# Changes to a nanobody against phospholipase A2

Target, phospholipase A2 from an unclassified Deinococcus: MAVVKRLGWGTPEAFAAARPRLEPLWPALDWENNGCSTPQGLGLGYRDDFAPACVVHDFAYHNLRVLEPTAANRRASDEAFRVNLRAICARKALAARPACLSAAEAYYRAVRVRGHTRFAPGT

Starting nanobody, numbered sequentially along the chain: QVQLVESGGGLVQAGGSLRLSCAASGITSGIAIMAWYRQDPGKQRALVARITSRGVTSYDDSVKGRFTISRDNAKNTVHLQMNSLKPEDTAVYYCNALDLDLEESYWGQGTQVTVSS

Modelled complex:
């Protein structure tokens, strides 16, 4: 379980660096993603920016929901997501950061409110 | 030393059934995922079915409703019940076990399944 949490609660850069080696070794893990969903209409202009964070969050949800589906693990996945979204915004010019951070918070709130349905096993 | 041994393969006519078994020995920690893969001549291994230690299953679309994966955590065994077999199911089937805490992946030697018309 440590490897799933290390990747799924880590950075998009660490995930992208590890995936070419680890995906062929462990193809029974779920490596699929749908990119970012638009949260409540606030995703315009940020979907591509936030895609790397969404990929990591999808990996955490898809594997933890079938391996260790706890509220604590979902919360940790969502907190890691929030951190990654904010880090993306920190790379923007100072004038652009407030709007980016508002979008990041909207994305985070969306997974907090709605993520329990995505975190359920596919039954 | 972890070893996975498959059994239950063989020749069967279309519409028939087979039950594959895989026993894992030498296990010192929990196996998070056990799975069955198939390999067609000249192709890479493809996932057929997987089951987690919590009993959550996932299947390739081509086998849903015909194949059933199950596991016994106490014995570290996994089974694949293969019903309504088709000639297209002919392949070598491999057992796989993932220890996500030790970061180890183990493979069996494979068992041949042949479905004749």
């Amino acid at each position: 379980m440590a490897v799933v949490k290390r990747l799924g609660w880590g950075t998009p850069e660490a995930f992208a660096a590890a995936r070419p080696r680890l995906e062929p070794l462990w193809p029974a893990l779920d490596w699929e993603n749908n990119g970012c969903s638009t949260p409540q209409g606030l995703g315009l202009g940020y979907r591509d920016d936030f895609a790397p964070a969404c990929v990591v969050h999808d990996f955490a949800y898809h594997n933890l929901r079938v391996l260790e589906p706890t509220a604590a693990n979902r919360r940790a996945s969502d907190e890691a997501f929030r951190v990654n979204l904010r880090a993306i915004c920190a790379r923007k010019a100072l004038a652009a950061r407030p709007a980016c951070l508002s979008a990041a918070e909207a994305y985070y709130r969306a997974v907090r409110v709605r993520g329990h349905t995505r975190f359920a096993p596919g039954t | 030393q972890v070893q996975l041994v498959e059994s239950g393969g063989g020749l069967v006519q279309a519409g028939g059934s087979l039950r594959l078994s895989c026993a894992a020995s030498g296990i010192t920690s929990g196996i998070a995922i056990m799975a069955w893969y198939r390999q067609d001549p000249g192709k890479q291994r493809a996932l057929v079915a997987r089951i987690t230690s919590r009993g959550v299953t996932s299947y390739d679309d081509s086998v849903k409703g015909r194949f059933t994966i199950s596991r016994d955590n106490a014995k570290n065994t996994v089974h694949l019940q293969m019903n309504s077999l088709k000639p297209e199911d002919t392949a070598v089937y491999y057992c796989n076990a993932l220890d996500l805490d030790l970061e180890e992946s183990y493979w069996g030697q494979g068992t041949q399944v042949t479905v004749s018309s």

All structures and binding effects described here were computed, not measured.

## T to V at position 52, L to E at 98, E to F at 103

Binder T52, in CDR2, touched target V66 and L67 and hydrogen-bonded to the V66 backbone. In CDR3, L98 lay against target W26 and A28, while E103 met target V3 and W26 and formed a salt bridge with R6.

Together, the changes seemed to lower predicted affinity. The pose was uncertain, but a charge beside nonpolar residues or a lost salt bridge could have been responsible.

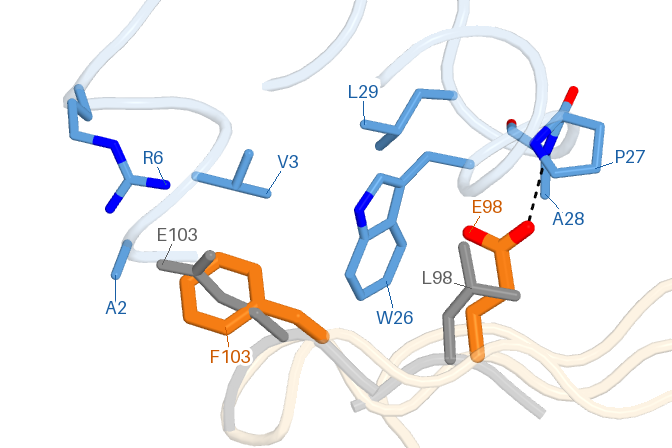
L to E at position 98 and E to F at 103 near target R6, W26 and A28, with old side chains gray, new ones orange and target residues blue. Here and below, any dashes link polar atoms that lie close in one sampled model; the text goes by what most predictions agree on, which may be fewer bonds.

## T to V at position 52, L to I at 100

The same change at T52 was paired with one at binder L100, which touched target M1, V3 and L29 and shared a backbone hydrogen bond with M1.

The mutant was predicted to bind more loosely than the working design. Without a reliable pose, neither change could be singled out.

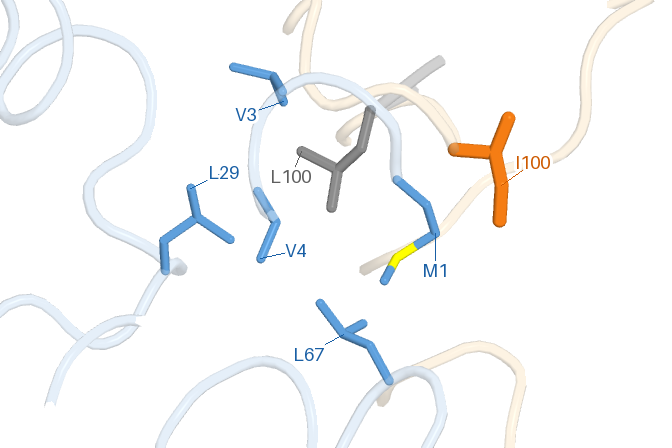
L to I at position 100, laid onto the earlier design's pose, near target M1, V3 and L29.

## R to Y at position 50, R to N at 54, S to R at 105

Binder R50 hydrogen-bonded to the target's A28 backbone, R54 rested against target P69, and S105 grazed target L25 and W26.

With these changes in place, predicted binding fell. The new contacts were unresolved, though removing two long, charged side chains from CDR2 may have contributed.

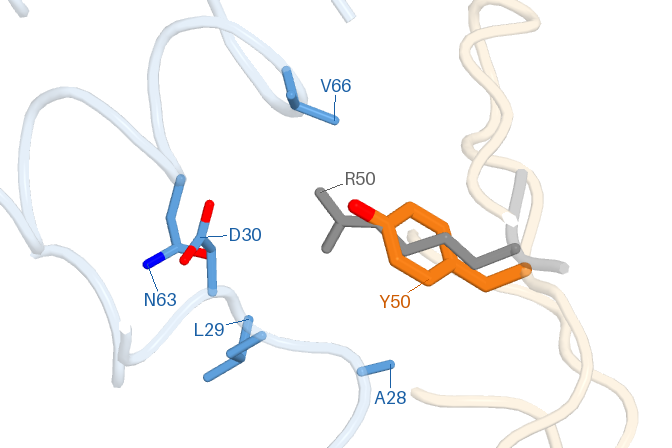
R to Y at position 50 near target A28, D30 and V66.

## L to F at position 100

An aromatic ring replaced the binder leucine beside target M1, V3 and L29.

The change weakened computed binding and left the pose in doubt. Phenylalanine is also hydrophobic, so its size or rigidity may have been the difficulty.

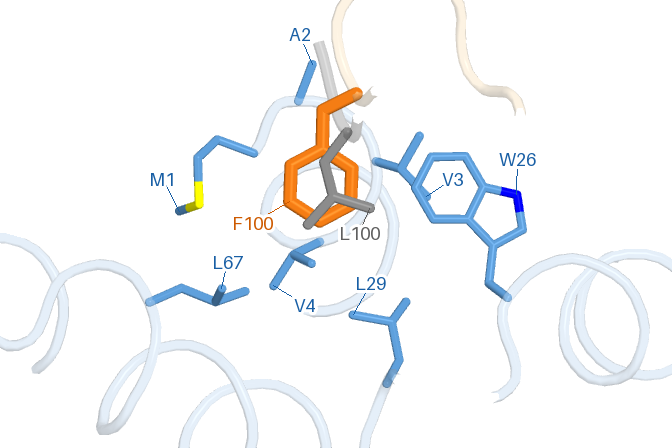
L to F at position 100 near target M1, V3 and L29.

## L to I at position 100

Isoleucine, now on its own, replaced the same leucine facing target M1, V3 and L29.

In the modelled complex, this mutant bound less favorably than the working design, with no dependable pose. Isoleucine branches closer to the backbone, a shape that perhaps fitted poorly in the starting CDR3.

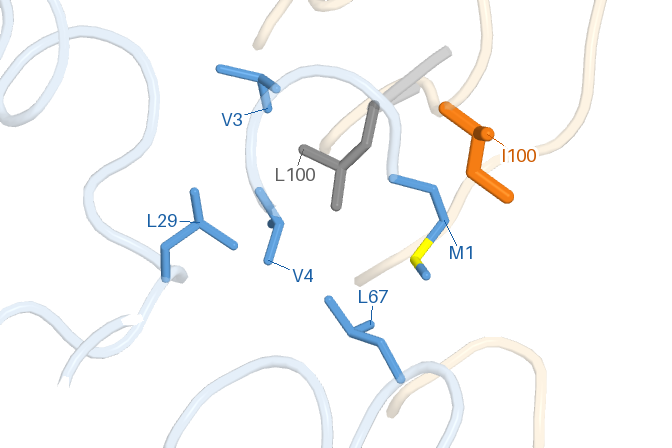
L to I at position 100 beside target M1, V3 and L29.

## I to F at position 33, R to M at 54, V to M at 56

Binder I33, in CDR1, touched target A28 and L67. Binder R54 and V56 met P69 and V66, respectively, near the end of a target helix.

Predicted affinity decreased, and the nanobody's placement was unclear. Crowding at position 33 or 56 and loss of the arginine were all possible causes.

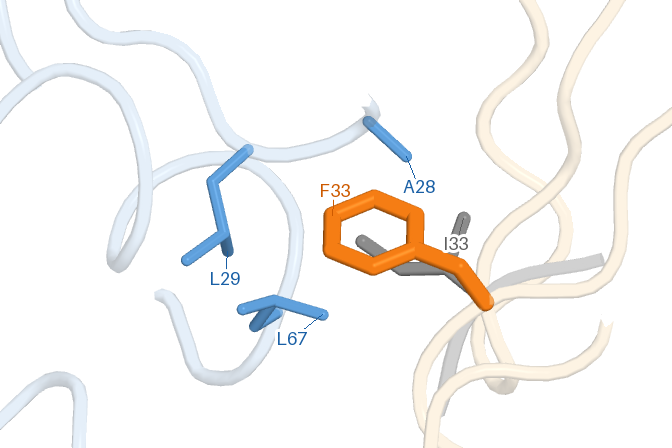
I to F at position 33 near target A28, L29 and L67.

## R to Y at position 50

This mutant changed only binder R50, the hydrogen-bond partner of the target's A28 backbone.

Tyrosine appeared to leave predicted affinity lower. No firm pose emerged, but a rigid ring might not reach a backbone oxygen as flexible arginine can.

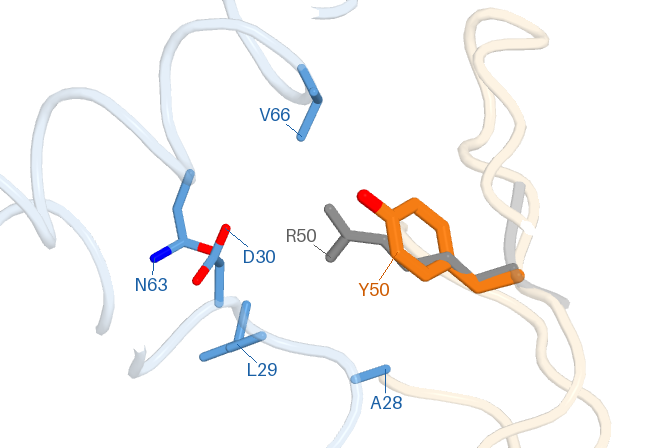
R to Y at position 50 beside target A28, L29 and D30.

## R to Y at position 54

Binder R54 had lain against P69 in a target loop.

Computed binding was probably looser with tyrosine. Aromatic rings often stack well with proline, and the uncertain pose did not explain this result.

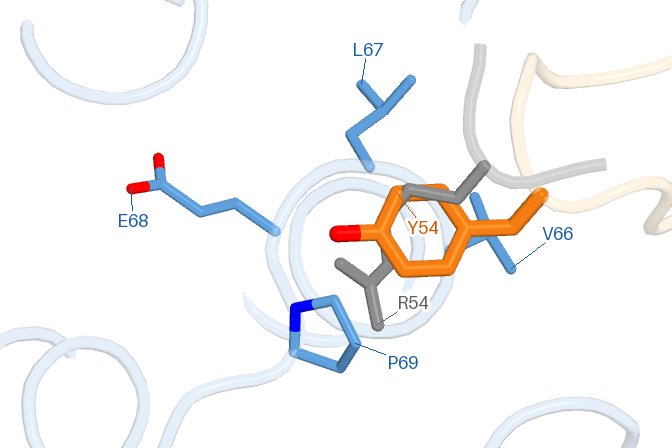
R to Y at position 54 near target E68 and P69.

## R to N at position 54, V to I at 56

These changes shortened the binder side chain touching target P69 and enlarged the one touching target V66.

With both in place, modelled binding dropped, and the contacts could not be assigned. Every mutant lacking R54 had been predicted weaker, suggesting that its reach or charge mattered.

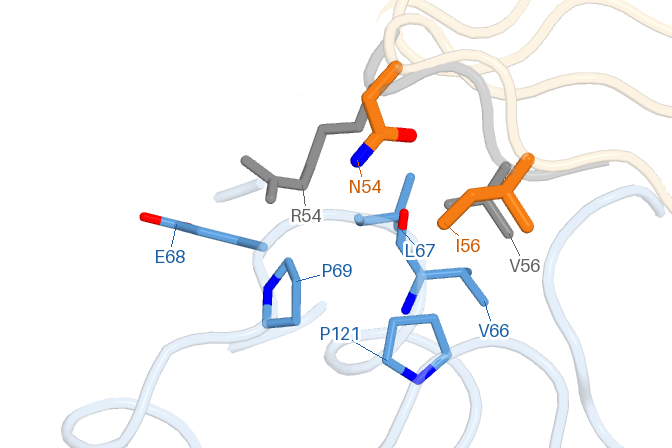
R to N at position 54 and V to I at 56 near target V66 and P69.

## E to V at position 103, E to F at 104

Binder E103 touched target V3 and W26 and paired with R6, whereas binder E104 only brushed target W26.

The two changes weakened predicted binding. The pose was unreliable, but valine cannot form a salt bridge, which offered one plausible reason.

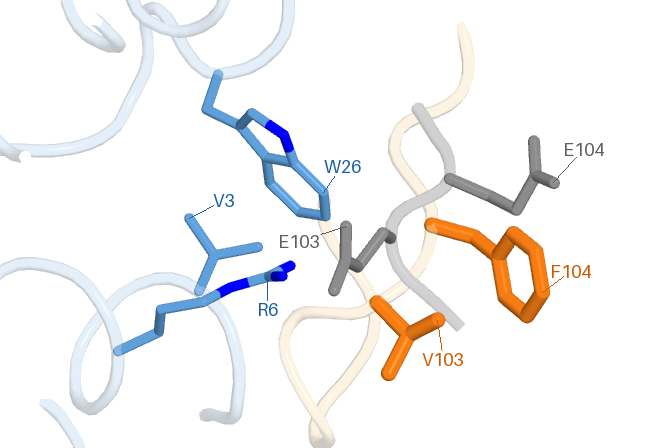
E to V at position 103 and E to F at 104 near target V3, R6 and W26.

## T to V at position 52

Valine kept the shape of binder T52, beside target V66 and L67, but removed its hydroxyl group.

In simulations, the mutant bound about as favorably as the working design. Although its pose was uncertain, this suggested that the hydrogen bond to target V66 was dispensable. All changes so far were set aside.

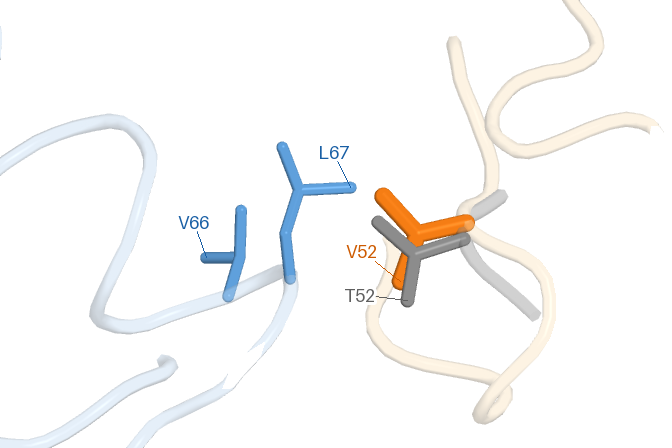
T to V at position 52 near target V66 and L67.

## L to F at position 98, S to T at 105

Binder L98 touched W26 and A28 in a target loop, and binder S105 had only marginal contact with target L25 and W26.

Predicted affinity increased greatly, and this mutant became the working design. Binder F98 lay against target W26 and L29, while T105 hydrogen-bonded to the target's L25 backbone. Binder framework residue Y37 and the E103 backbone gained hydrogen bonds to the target's P27 backbone and W26, respectively. Meanwhile, binder L100 lost target V3 and L29, and D101 lost its hydrogen bond to target M1.

Aromatic packing and added hydrogen bonds probably seated the nanobody better along this loop, but neither change was tested alone.

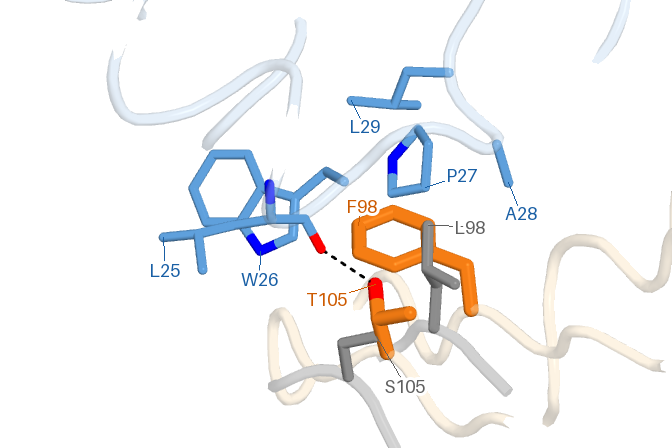
L to F at position 98 and S to T at 105 near target L25, W26 and L29.

## E to Y at position 103

Binder E103 now touched target V3 and W26, with its backbone hydrogen-bonded to W26.

Tyrosine seemed to leave predicted affinity far lower, and the pose became uncertain. Losing the negative charge near target R6 was a likely cause, consistent with the earlier mutants at this position.

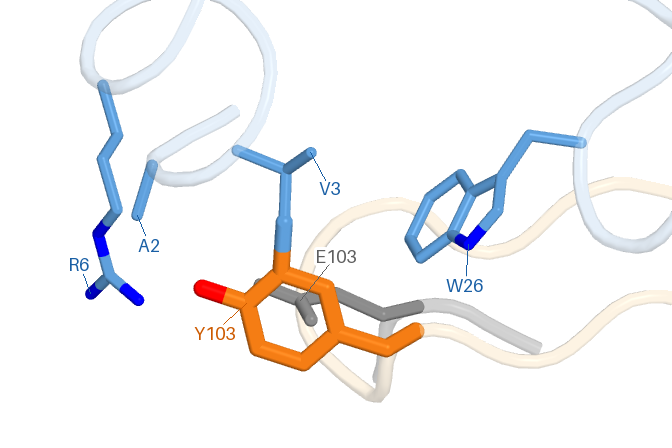
E to Y at position 103 near target V3, R6 and W26.

## L to I at position 100

In the working design carrying F98 and T105, binder L100 touched only target M1.

Isoleucine was predicted to bind more tightly and was carried forward. It kept the M1 contact and reached V3 in the adjoining target helix. The same change had lowered predicted binding in the starting design, so its value apparently depended on how the rest of CDR3 sat.

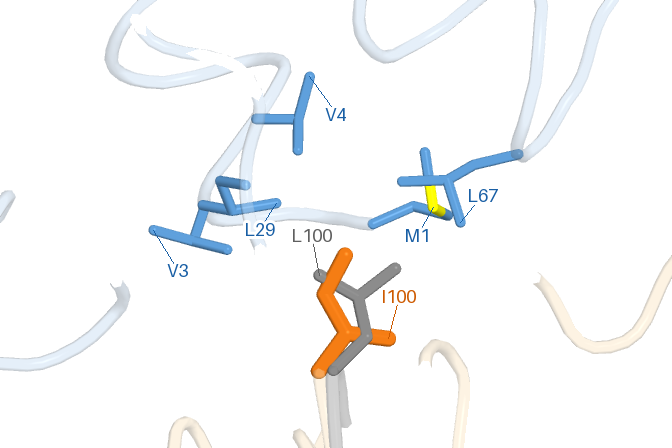
L to I at position 100 near target M1 and V3.

## D to E at position 101

Binder D101 by now only skimmed target M1, and glutamate lengthened it by one carbon.

With E101 in place, computed binding stayed about level, and the change was not kept. E101 hydrogen-bonded to the target's M1 backbone, while binder V56 lost a contact with target P121. A hydrogen bond at a chain end may add little, since water competes for it.

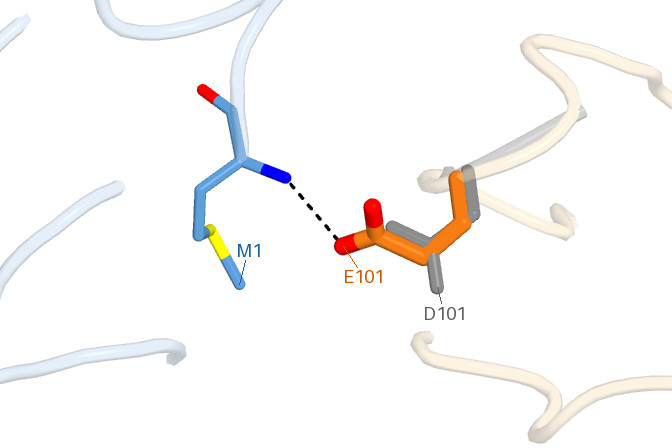
D to E at position 101 near target M1.

## T to Y at position 52, D to E at 101

Binder T52 still touched target V66 and L67 and hydrogen-bonded to the V66 backbone, while D101 grazed target M1.

The pair had no clear effect on predicted binding and was set aside. Binder Y52 kept both nonpolar contacts without the hydrogen bond, E101 remained peripheral, and R50 gained a salt bridge with target D30. As with valine, nonpolar contact at position 52 seemed sufficient.

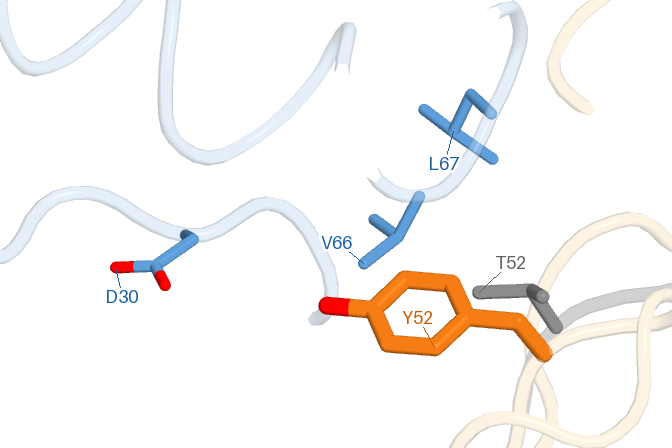
T to Y at position 52 near target V66 and L67.

## R to S at position 50, F to L at 98, E to Q at 103

Binder R50 hydrogen-bonded to the target's A28 backbone, and F98 touched target W26 and L29. Binder E103 contacted target V3 and W26 and paired with R6.

In simulations, this mutant bound far less favorably than the working design and had no trustworthy pose. It removed arginine's reach, an aromatic ring and a negative charge together, so any of them could have mattered.

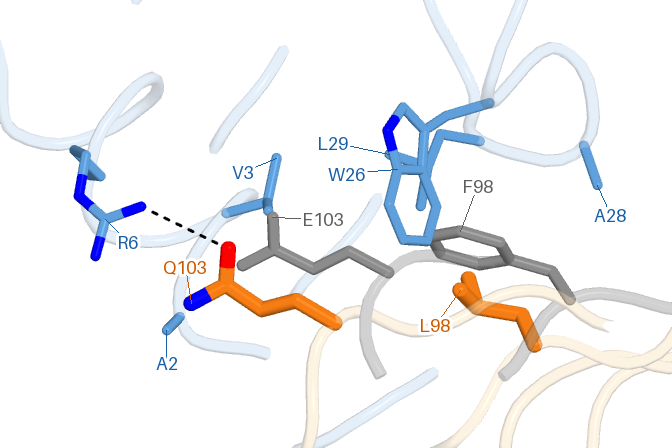
F to L at position 98 and E to Q at 103 near target R6, W26 and L29.

## T to Y at position 52, S to K at 53, D to E at 101

Binder T52 met target V66 and L67, S53 had no lasting target contact, and D101 brushed target M1.

Predicted affinity increased, and all three changes were kept. Binder Y52 touched target V66 and L67, E101 stayed marginal, and V56 lost target P121. Because Y52 and E101 together had been neutral, the gain pointed to K53, at least in their company. The lysine made no persistent target contact, so the contacts did not explain it.

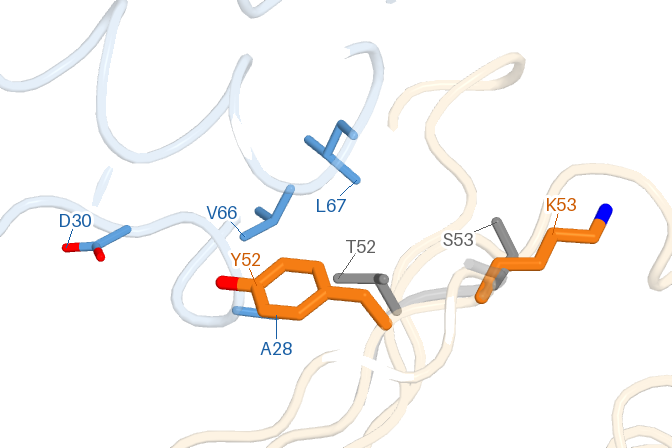
T to Y at position 52 and S to K at 53 near target D30, V66 and L67.

## The final design and what the predictions favored

That last mutant was the best overall: QVQLVESGGGLVQAGGSLRLSCAASGITSGIAIMAWYRQDPGKQRALVARIYKRGVTSYDDSVKGRFTISRDNAKNTVHLQMNSLKPEDTAVYYCNAFDIELEETYWGQGTQVTVSS

It carried Y52, K53, F98, I100, E101 and T105. Its predicted binding was far stronger than that of the starting design, and its interface was modelled with confidence.

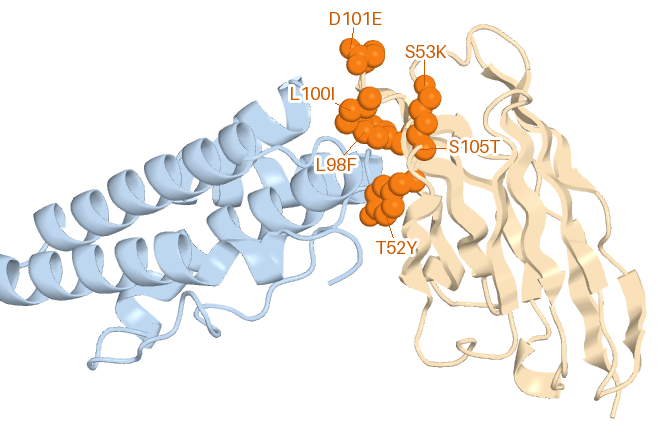
The final complex, with the target pale blue, the binder pale orange and side chains that differ from the start as orange spheres.

The predictions favored a close fit along target L25 to L29. Binder F98 supplied an aromatic ring against W26 and L29, in partnership with small, polar T105 at the L25 backbone. Binder Y37 and R50 hydrogen-bonded to the same stretch of backbone, while I33 and W107 added nonpolar contact.

On one side, target R6 appeared to want an acidic residue at binder position 103, and target M1 and V3 suited aliphatic I100 once F98 and T105 were present. On the other, target V66 and L67 accepted threonine, valine or tyrosine at binder position 52, with binder V56 alongside and R54 against target P69. Lysine at position 53 was favored for unexplained reasons, and position 101 accepted either acidic residue.

The predictions argued against replacing binder R50, R54 or E103, and against phenylalanine at position 100, at least in the starting design.